Q: The target is the molecular chaperone Hsp90 from Lachnospiraceae: MTREALKQEVERFLEAYSLCPEGKAAAQAYLEAFGTEHEQEKAKALIQEIKEDIIGIDDLIAFAESEAGKAFFGEEGAKNTAAAAKEAKAKGEDTCICPACQSGKILLANEREIIG

The starting antibody Fv, numbered sequentially along each chain, is: VH: QVQLVQSGAEVKKPGASVKVSCKASGYTFKYAYINWMRQAPGQGLEWMGWIRIDRGTPTYADKFQGRVTFTLDTSISTAYMELSRLRSDDTAVYYCARAVSFISPDMFVKWGQGTLVTVSS VL: DVVMTQSPLSLPVTLGQPASISCRSSQSLLYSDGYSDLHWYLQKPGQSPQLLIYLGSELFWGVPDRFSGSGSGTDFTLKISRVEAEDVGVYYCMQAHLLTITFGQGTKLEIK

A model of the two together, with the target as the first chain:
């Protein structure tokens, strides 16, 4: 992906409703540094933050099947979430199906390009 | 069953500090935040900040920066909020609430029962 | 800071009639994926707040379907199609879009 296309992906990442506060801060810092001497430093920090925050599909399944997940989604909601995650896994998905994790996966796949 | 159980009511004098505990019963998992809110008598809810469980890193609302400290004791699944240099307008019910980072990190699905802190001379 | 303004602040309602509560944000809460970072809570008398609606319009599980949320960006509405006695309490909207959290002033719903 081009440098400009990766910037647009970071903008999508920042605007994902499931993005945690630390991920939002790292994405904002990268976008503010874009085109400056600090861009590479902020890109490295963003990639490190994504690596720490990204959730695997198995973690989503385990949460949805846990007591905490049942309390969060309700029993029916937790069952449905686990089923959707298992279906995605059966189709080859290894990452949580939420928007932040899907966009984060794209950014990680382009780690060398975004860091330079 | 997941519950958040807070410490009991406290009466403090101006200038003192208070430390409120929030214990999570049931399973704890690393992708959660504990948020702290307060509600003065007859008033609305006010957000004080959060702490991320897996990192122990707090974020404070600007109004409370410098007066509030959030900490964790993960060995007993307990979060703490300490507010210093208390004033009479800090009289409020203090709540903890849990959010889950990867679904909607600001959905407060579970709230503690509240802790009344009264500041009077 | 994002200012959240609720209207009305006091809402007396006859049992079985509809109710509507407005919430307005000083800045857009819209995510690029179409959701708005706006949640609705009910605090019943003597209780902790409870989540009703998340992301502007999504009904939380176990909440009766007579509750609904609508709106996007800056203007949001919570509706109760038929008010029941158990709906009494204070309703709050809340935003977290801009890395801070702000509650509306609250709307006290009472049965007249």
């Amino acid at each position: 992906m081009t440098r400009e296309a990766l910037k647009q992906e970071v903008e999508r990442f920042l605007e994902a409703y499931s993005l945690c506060p630390e991920g939002k801060a790292a994405a904002q810092a990268y976008l503010e540094a874009f085109g400056t001497e600090h861009e590479q430093e902020k890109a490295k920090a963003l990639i490190q933050e994504i690596k720490e925050d990204i959730i695997g599909i198995d973690d989503l399944i385990a949460f949805a099947e846990s007591e905490a997940g049942k309390a969060f989604f309700g029993e029916e909601g937790a069952k449905n979430t686990a089923a959707a995650a298992k279906e995605a896994k059966a189709k080859g998905e290894d990452t949580c199906i939420c928007p932040a994790c899907q966009s984060g996966k794209i950014l990680l796949a382009n780690e060398r390009e975004i860091i330079g | 069953q997941v519950q958040l159980v807070q410490s009991g009511a406290e009466v403090k004098k101006p200038g003192a500090s208070v430390k409120v505990s929030c214990k999570a019963s049931g399973y704890t998992f690393k992708y959660a935040y504990i948020n702290w809110m307060r509600q003065a008598p007859g008033q609305g809810l006010e957000w004080m900040g959060w702490i991320r469980i897996d990192r122990g890193t707090p974020t404070y609302a600007d109004k409370f920066q410098g007066r509030v400290t959030f900490t964790l004791d993960t060995s007993i699944s307990t979060a703490y909020m300490e507010l210093s240099r208390l004033r009479s307008d800090d009289t409020a019910v203090y709540y903890c609430a849990r959010a889950v980072s990867f679904i909607s990190p600001d959905m407060f699905v579970k709230w503690g029962q509240g802790t009344l802190v009264t500041v009077s001379s | 800071d994002v200012v959240m303004t609720q209207s009305p602040l006091s809402l007396p309602v006859t049992l079985g009639q509809p109710a509507s509560i407005s919430c307005r944000s000083s800045q857009s809460l819209l995510y690029s994926d179409g959701y708005s970072d706006l949640h609705w809570y009910l605090q019943k008398p003597g209780q902790s707040p409870q989540l009703l609606i998340y992301l502007g319009s999504e009904l939380f599980w176990g909440v009766p379907d007579r509750f609904s949320g609508s709106g996007s960006g800056t203007d949001f509405t919570l509706k109760i199609s038929r008010v029941e006695a158990e709906d009494v309490g204070v309703y709050y909207c809340m935003q977290a879009h801009l890395l801070t959290i702000t509650f509306g002033q609250g709307t006290k719903l009472e049965i007249k």

A: All structures and outcomes here are computed predictions, untested by experiment.

Q: What happens with H:Tyr31 to Ala and H:Arg55 to Gln, where H: and L: mark the antibody's heavy and light chains and target residues have no prefix?

A: The design scores far below the starting one. Originally, H:Tyr31 in CDR-H1 rests against Ile55 and hydrogen-bonds to Asp59, while H:Arg55 in CDR-H2 forms salt bridges with Glu49, Glu52 and Asp53. The mutant has no reliable predicted pose. Removing a positive charge beside that acidic patch plausibly hurts, but either mutation could be responsible.

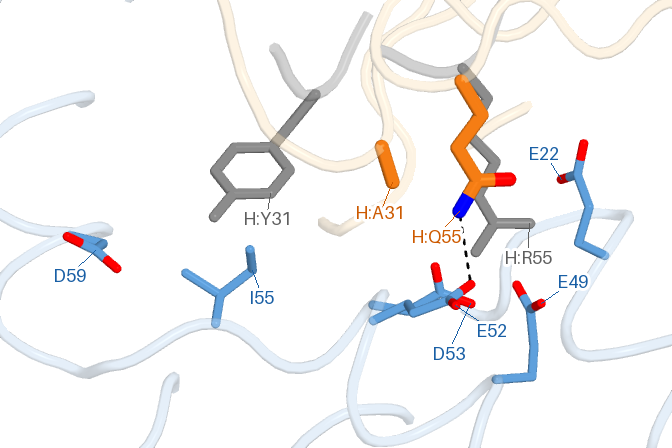
H:Arg55 to Gln and H:Tyr31 to Ala, with old side chains gray, new ones orange, and target residues including Glu49, Glu52, Asp53 and Asp59 blue. Only one of the repeated predictions is pictured each time, with dashes for its possible hydrogen bonds; the text follows the consensus of the predictions, so the two can differ.

Q: How about H:Phe29 to Val, H:Tyr33 to Phe, H:Phe102 to Thr and L:Leu99 to Val?

A: This also underperforms the start badly in silico, and its placement is uncertain. H:Phe29 has no stable target contact to lose. H:Tyr33, however, lies against Pro21 and Glu22 and hydrogen-bonds to the latter, which a Phe side chain cannot do. Thr puts a small polar group where H:Phe102 meets the hydrophobic Ile55, Leu60 and Phe63, and Val shortens L:Leu99 beside Pro21 and Lys24. Any of these could contribute.

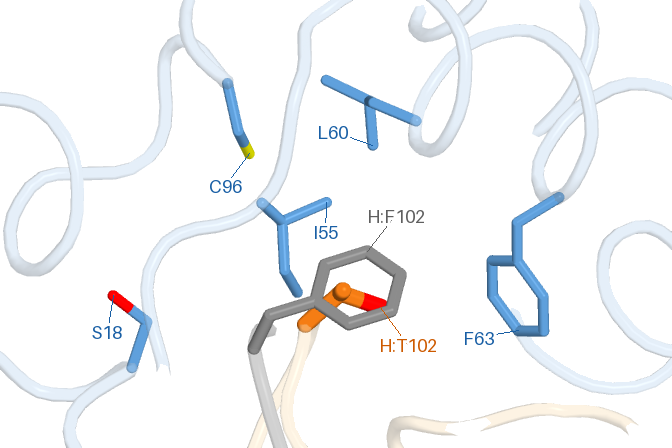
H:Phe102 to Thr beside the target's Ile55, Leu60 and Phe63.

Q: And H:Tyr33 to Ser with H:Val109 to Asp?

A: By the score, it is far inferior to the start. Ser lacks the ring and reach that H:Tyr33 uses at Pro21 and Glu22, and Asp brings a charge to where H:Val109 in CDR-H3 touches Phe72. Without a dependable pose, the new contacts are unknown, and this pair alone cannot tell us which mutation matters.

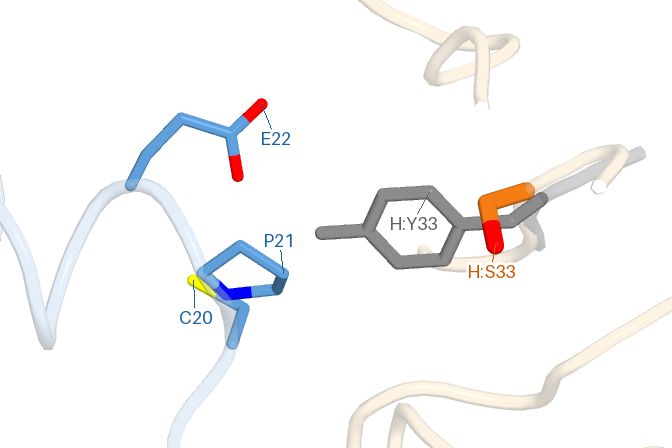
H:Tyr33 to Ser with the target's Cys20, Pro21 and Glu22.

Q: What do L:Leu55 to Tyr and L:Leu99 to Gln do?

A: They score below the start, which remains the best design so far. In CDR-L2, L:Tyr55 keeps the leucine's contact with Tyr17 and adds a hydrogen bond to its backbone. In CDR-L3, L:Gln99 touches Ala25 instead of Pro21 and Lys24. Losing that nonpolar packing may outweigh the added bond.

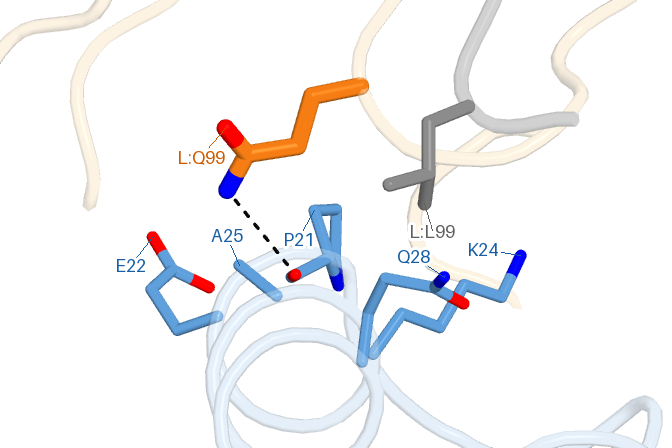
L:Leu99 to Gln near the target's Pro21, Lys24 and Ala25.

Q: What about L:Ser32 to Arg and L:Leu55 to Ile?

A: The design scores about level with the start and is not kept. L:Ile55 still meets Tyr17. In CDR-L1, L:Arg32 adds a salt bridge to the serine's contact with Glu15, but it also lies against the positive Arg12, so attraction and repulsion may cancel.

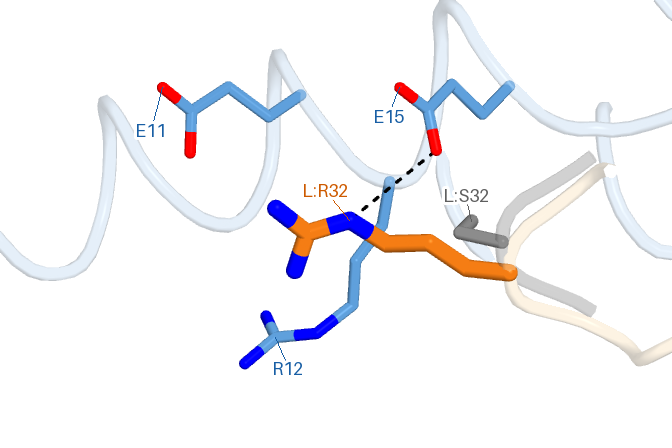
L:Ser32 to Arg among the target's Glu11, Arg12 and Glu15.

Q: How does it go with H:Met107 to Val, H:Val109 to Asp, L:Ser32 to Gly and L:His97 to Arg?

A: This outperforms the start in silico, and all four mutations carry forward. L:His97 in CDR-L3 only grazes Glu15 and Lys24, whereas Arg forms a salt bridge with Glu15, albeit near the like charge of Lys24. L:Gly32 hydrogen-bonds to Glu15 through its backbone, perhaps because having no side chain lets the loop settle closer.

H:Val107 gives up the methionine's faint contact with Phe72, while H:Asp109 still lies against that ring. A better hold on Glu15 is a reasonable explanation, though no mutation is isolated. Since H:Asp109 is tolerated here, suspicion for its earlier result shifts toward the accompanying H:Tyr33 to Ser.

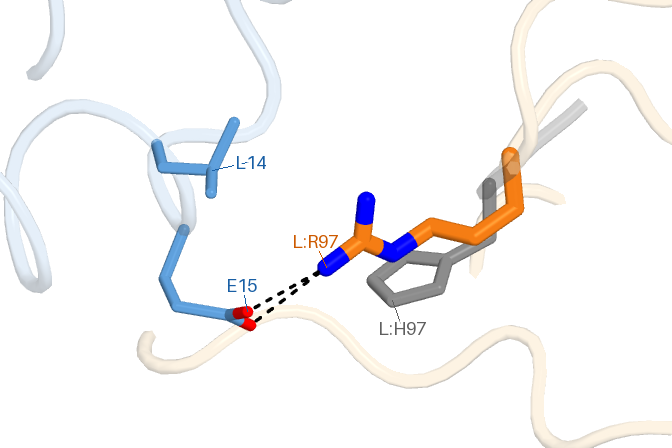
L:His97 to Arg next to the target's Leu14 and Glu15.

Q: From there, what of H:Val100 to Tyr, H:Ile103 to Pro, L:Glu58 to Asn and L:Leu98 to Gln?

A: It roughly ties with the best design so far, so nothing is adopted. In CDR-H3, H:Tyr100 keeps Phe63 and also reaches Ala68, and H:Pro103 covers Phe72 and Phe73 as Ile does. Neither residue at L:58 engages the target, and L:Gln98 merely brushes Gln28. Backbone hydrogen bonds to Ala71 and Phe72 from L:Trp61 disappear as others form at Tyr17 and Lys24, possibly an even trade.

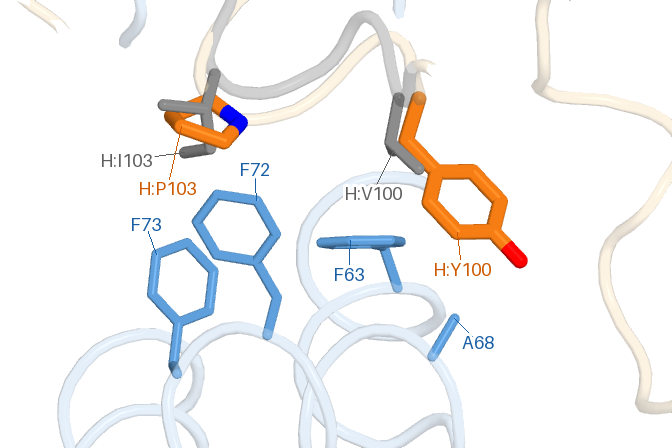
H:Ile103 to Pro and H:Val100 to Tyr with the target's Phe63, Ala68, Phe72 and Phe73.

Q: What does H:Ser104 to Val do alone?

A: It is superior by the score and becomes the best design so far. The serine in CDR-H3 hardly reaches Tyr17, but valine packs against it, and its branched nonpolar side chain probably suits the aromatic ring better. The benefit may be partly indirect: H:Ile103 gains contact with Phe63 and H:Asp106 a salt bridge with Lys24, although H:Pro105 leaves Pro21.

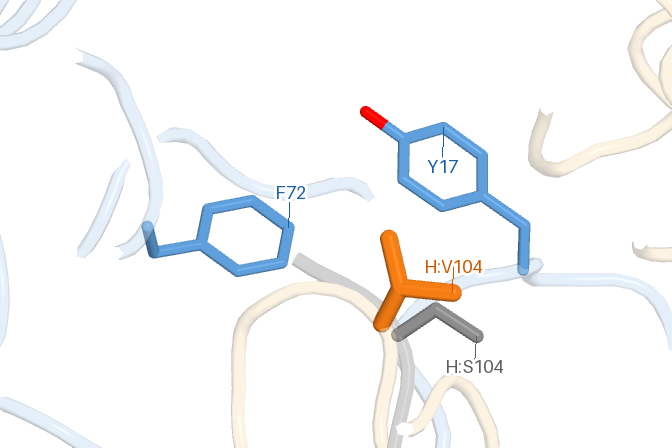
H:Ser104 to Val with the target's Tyr17 and Phe72.

Q: And H:Tyr33 to Asn, H:Asp109 to Trp, L:Gly32 to Lys and L:Trp61 to Phe?

A: That combination scores far below the best design so far. H:Asn33 loses the tyrosine's contacts with Cys20, Pro21 and Glu22. L:Lys32 touches Glu15 without the glycine's hydrogen bonds. In CDR-L2, L:Phe61 keeps Phe73 and Gly74 but, lacking the indole NH, no longer bonds to the backbone of Ala71 and Phe72. H:Trp109 spreads over Ala68, Ala71 and Phe72, yet that packing apparently cannot replace the lost hydrogen bonds.

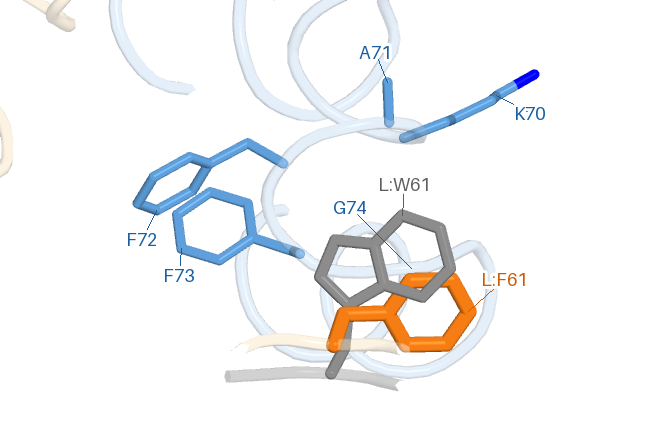
L:Trp61 to Phe alongside the target's Ala71, Phe72, Phe73 and Gly74.

Q: What comes of H:Phe102 to Pro with H:Asp106 to Gln?

A: The pair scores above the best design so far, and both are kept. H:Pro102 holds Ile55 and Phe63 as Phe does, so an aromatic ring seems unnecessary there. H:Gln106 exchanges the salt bridge with Lys24 for contact with Pro21. Nearby, H:Ser101 gains Phe63 and Phe72 as H:Ile103 releases them, and H:Val100 reaches Ala68. Proline may stiffen CDR-H3 in a useful shape, but its effect cannot be separated from the glutamine's.

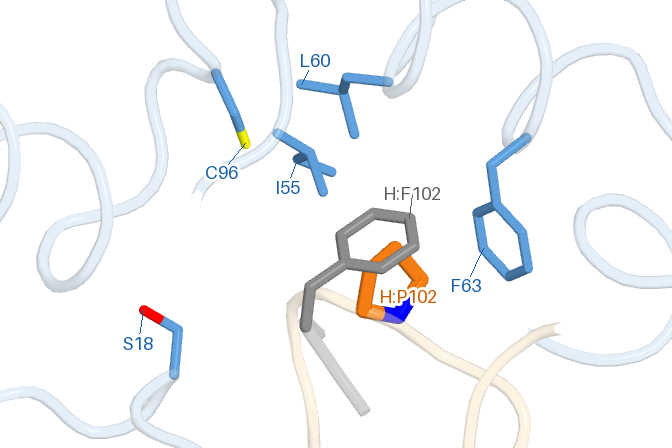
H:Phe102 to Pro near the target's Ile55, Leu60 and Phe63.

Q: How do H:Arg52 to Gln, H:Arg98 to His, L:Tyr31 to Gly and L:Gly32 to Ala fare?

A: In silico they underperform the best design so far by a wide margin. H:Arg52 in CDR-H2 forms salt bridges with Glu22, Glu49 and Asp53, while neutral Gln only skims Glu22, probably a costly change. L:Gly31 loses the tyrosine's packing on Glu15, Ala16, Tyr17 and Lys24 almost entirely, along with its hydrogen bond to Lys24. L:Ala32 retains the backbone-to-backbone bond with Glu15, and H:His98 loses only marginal contacts. Their separate costs are unknown.

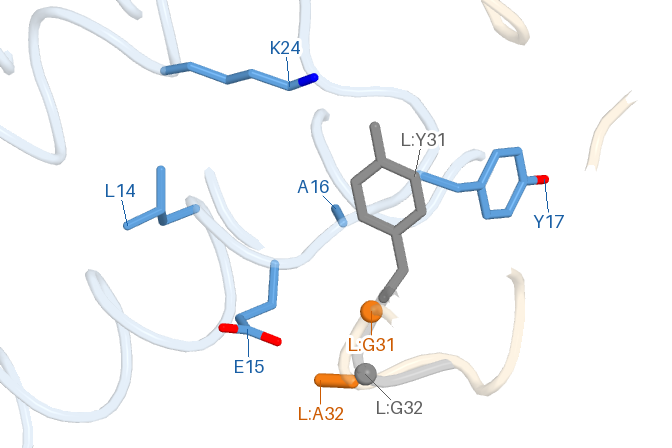
L:Tyr31 to Gly and L:Gly32 to Ala by the target's Glu15, Ala16, Tyr17 and Lys24.

Q: What about H:Arg52 to His, H:Arg55 to Tyr, H:Ile103 to Gln and L:Gly32 to Arg?

A: The result is much inferior by the score to the best design so far. Both CDR-H2 replacements lose the salt bridges, leaving faint contacts with Glu22 and Glu52, which again suggests that the acidic patch favors positive partners. Polar H:Gln103 keeps Leu60 but loses Phe73 and Cys98, and L:Arg32 retains a backbone bond to Glu15 while approaching the like-charged Arg12. Those changes may add to the cost.

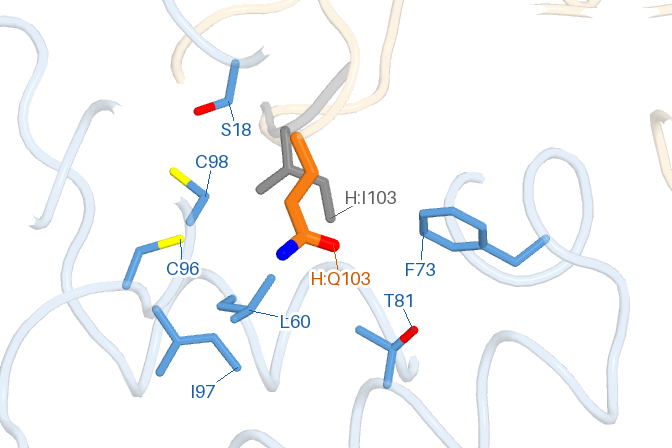
H:Ile103 to Gln among the target's Leu60, Phe73 and Cys98.

Q: And L:Tyr31 to Val by itself?

A: It scores about the same as the best design so far, and Tyr stays. Valine retains only Tyr17, giving up Glu15, Ala16 and the hydrogen bond to Lys24. Meanwhile H:Phe29 picks up Phe63 and H:Tyr31 engages Asp53, which may compensate. The light-chain tyrosine thus looks replaceable despite its broad contacts, pointing more toward H:Arg52 in the design that changes both, although Gly is a more drastic substitute than Val.

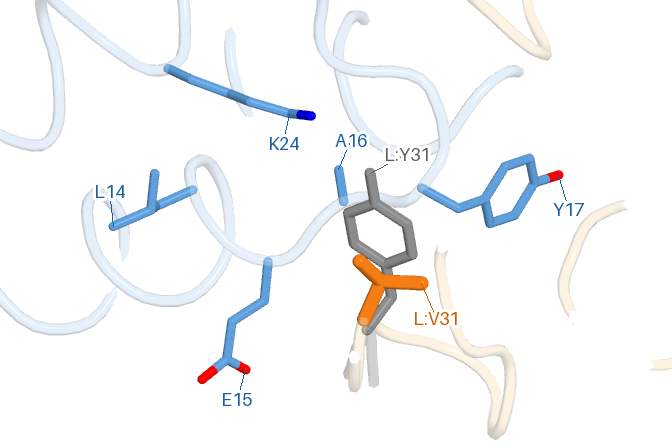
L:Tyr31 to Val with the target's Glu15, Ala16, Tyr17 and Lys24.

Q: What happens with H:Arg98 to Glu, H:Val104 to Asn, L:Tyr54 to Arg and L:Phe60 to Tyr?

A: This scores far below the best design so far. Beforehand, H:Val104, L:Phe60 in CDR-L2 and the framework residue L:Tyr54 all press against Phe72. Afterward, H:Asn104 only grazes Tyr17 and Phe72, L:Tyr60 just brushes Ala71, and L:Arg54 keeps the contact but brings a charge. H:Glu98 loses slight contacts with Ala68 and Ala71, and H:Val100 and H:Ser101 come away from Phe63. Together, the more polar residues probably suit this aromatic surface poorly.

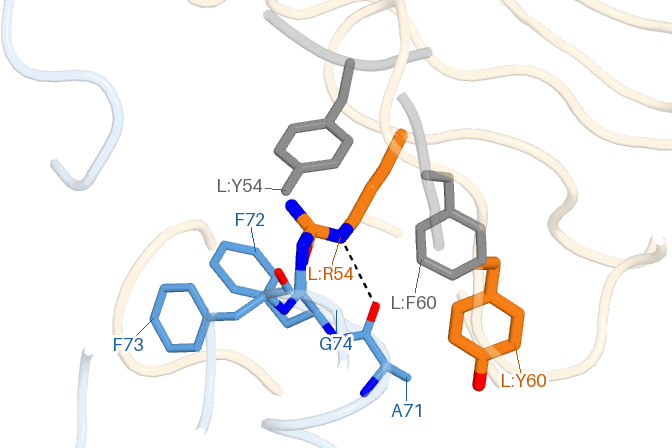
L:Tyr54 to Arg and L:Phe60 to Tyr around the target's Ala71, Phe72 and Phe73.

Q: How about H:Tyr33 to Asn, H:Arg98 to Phe, H:Ser101 to Met and L:Leu98 to Trp?

A: It underperforms the best design so far in silico and is dropped. H:Asn33 again loses Pro21 and Glu22, and H:Met101 meets Cys20 instead of Phe63 and Phe72. H:Phe98 remains marginal. L:Trp98 turns the leucine's slight contacts into packing on Leu14 and Gln28, but H:Pro102 loses Phe63 and H:Ile103 loses Phe73. The heavy-chain losses seem to outweigh the gains.

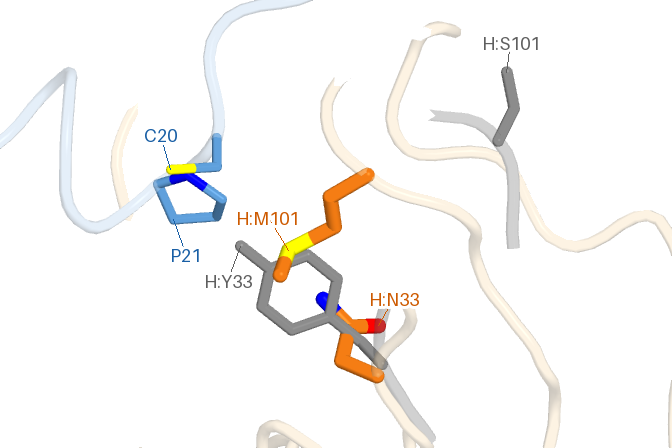
H:Ser101 to Met and H:Tyr33 to Asn near the target's Cys20 and Pro21, with the old binder overlaid on the new pose.

Q: Which design is best overall?

A: It carries H:Phe102 to Pro, H:Ser104 to Val, H:Asp106 to Gln, H:Met107 to Val, H:Val109 to Asp, L:Ser32 to Gly and L:His97 to Arg. It scores far above the start, and its interface is predicted with confidence.

Its sequence is: VH: QVQLVQSGAEVKKPGASVKVSCKASGYTFKYAYINWMRQAPGQGLEWMGWIRIDRGTPTYADKFQGRVTFTLDTSISTAYMELSRLRSDDTAVYYCARAVSPIVPQVFDKWGQGTLVTVSS VL: DVVMTQSPLSLPVTLGQPASISCRSSQSLLYGDGYSDLHWYLQKPGQSPQLLIYLGSELFWGVPDRFSGSGSGTDFTLKISRVEAEDVGVYYCMQARLLTITFGQGTKLEIK

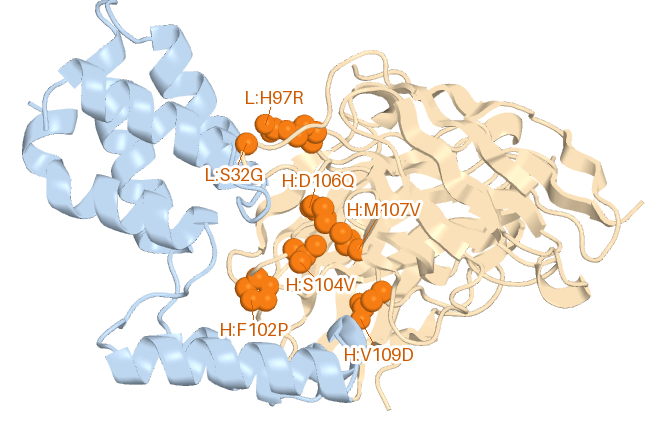
The whole final complex, with the target pale blue, the binder pale orange and side chains that differ from the start as orange spheres.

Q: What does this target want from a binder?

A: The predictions favor positive charges at H:Arg52 and H:Arg55, facing Glu22, Glu49, Glu52 and Asp53, and a ring with a hydroxyl at H:Tyr33 for Pro21 and Glu22. At Glu15 they favor L:Arg97 together with the accessible backbone of L:Gly32.

Across Ile55, Leu60, Phe63, Phe72 and Phe73, they favor compact, mostly nonpolar CDR-H3 residues: H:Val100, H:Ser101, H:Pro102, H:Ile103 and H:Val104, the last being the only gain traced to a single mutation. The aromatic L:Tyr54, L:Phe60 and L:Trp61 complete that surface, with the tryptophan also bonding to the target's backbone, while L:Tyr31 can shrink to Val with little effect.

Designs score lower when they neutralize the CDR-H2 arginines, replace H:Tyr33 or L:Leu99, or make several neighbors of Phe72 more polar at once. Those changes look best avoided, though each warning rests on mutations made in combination.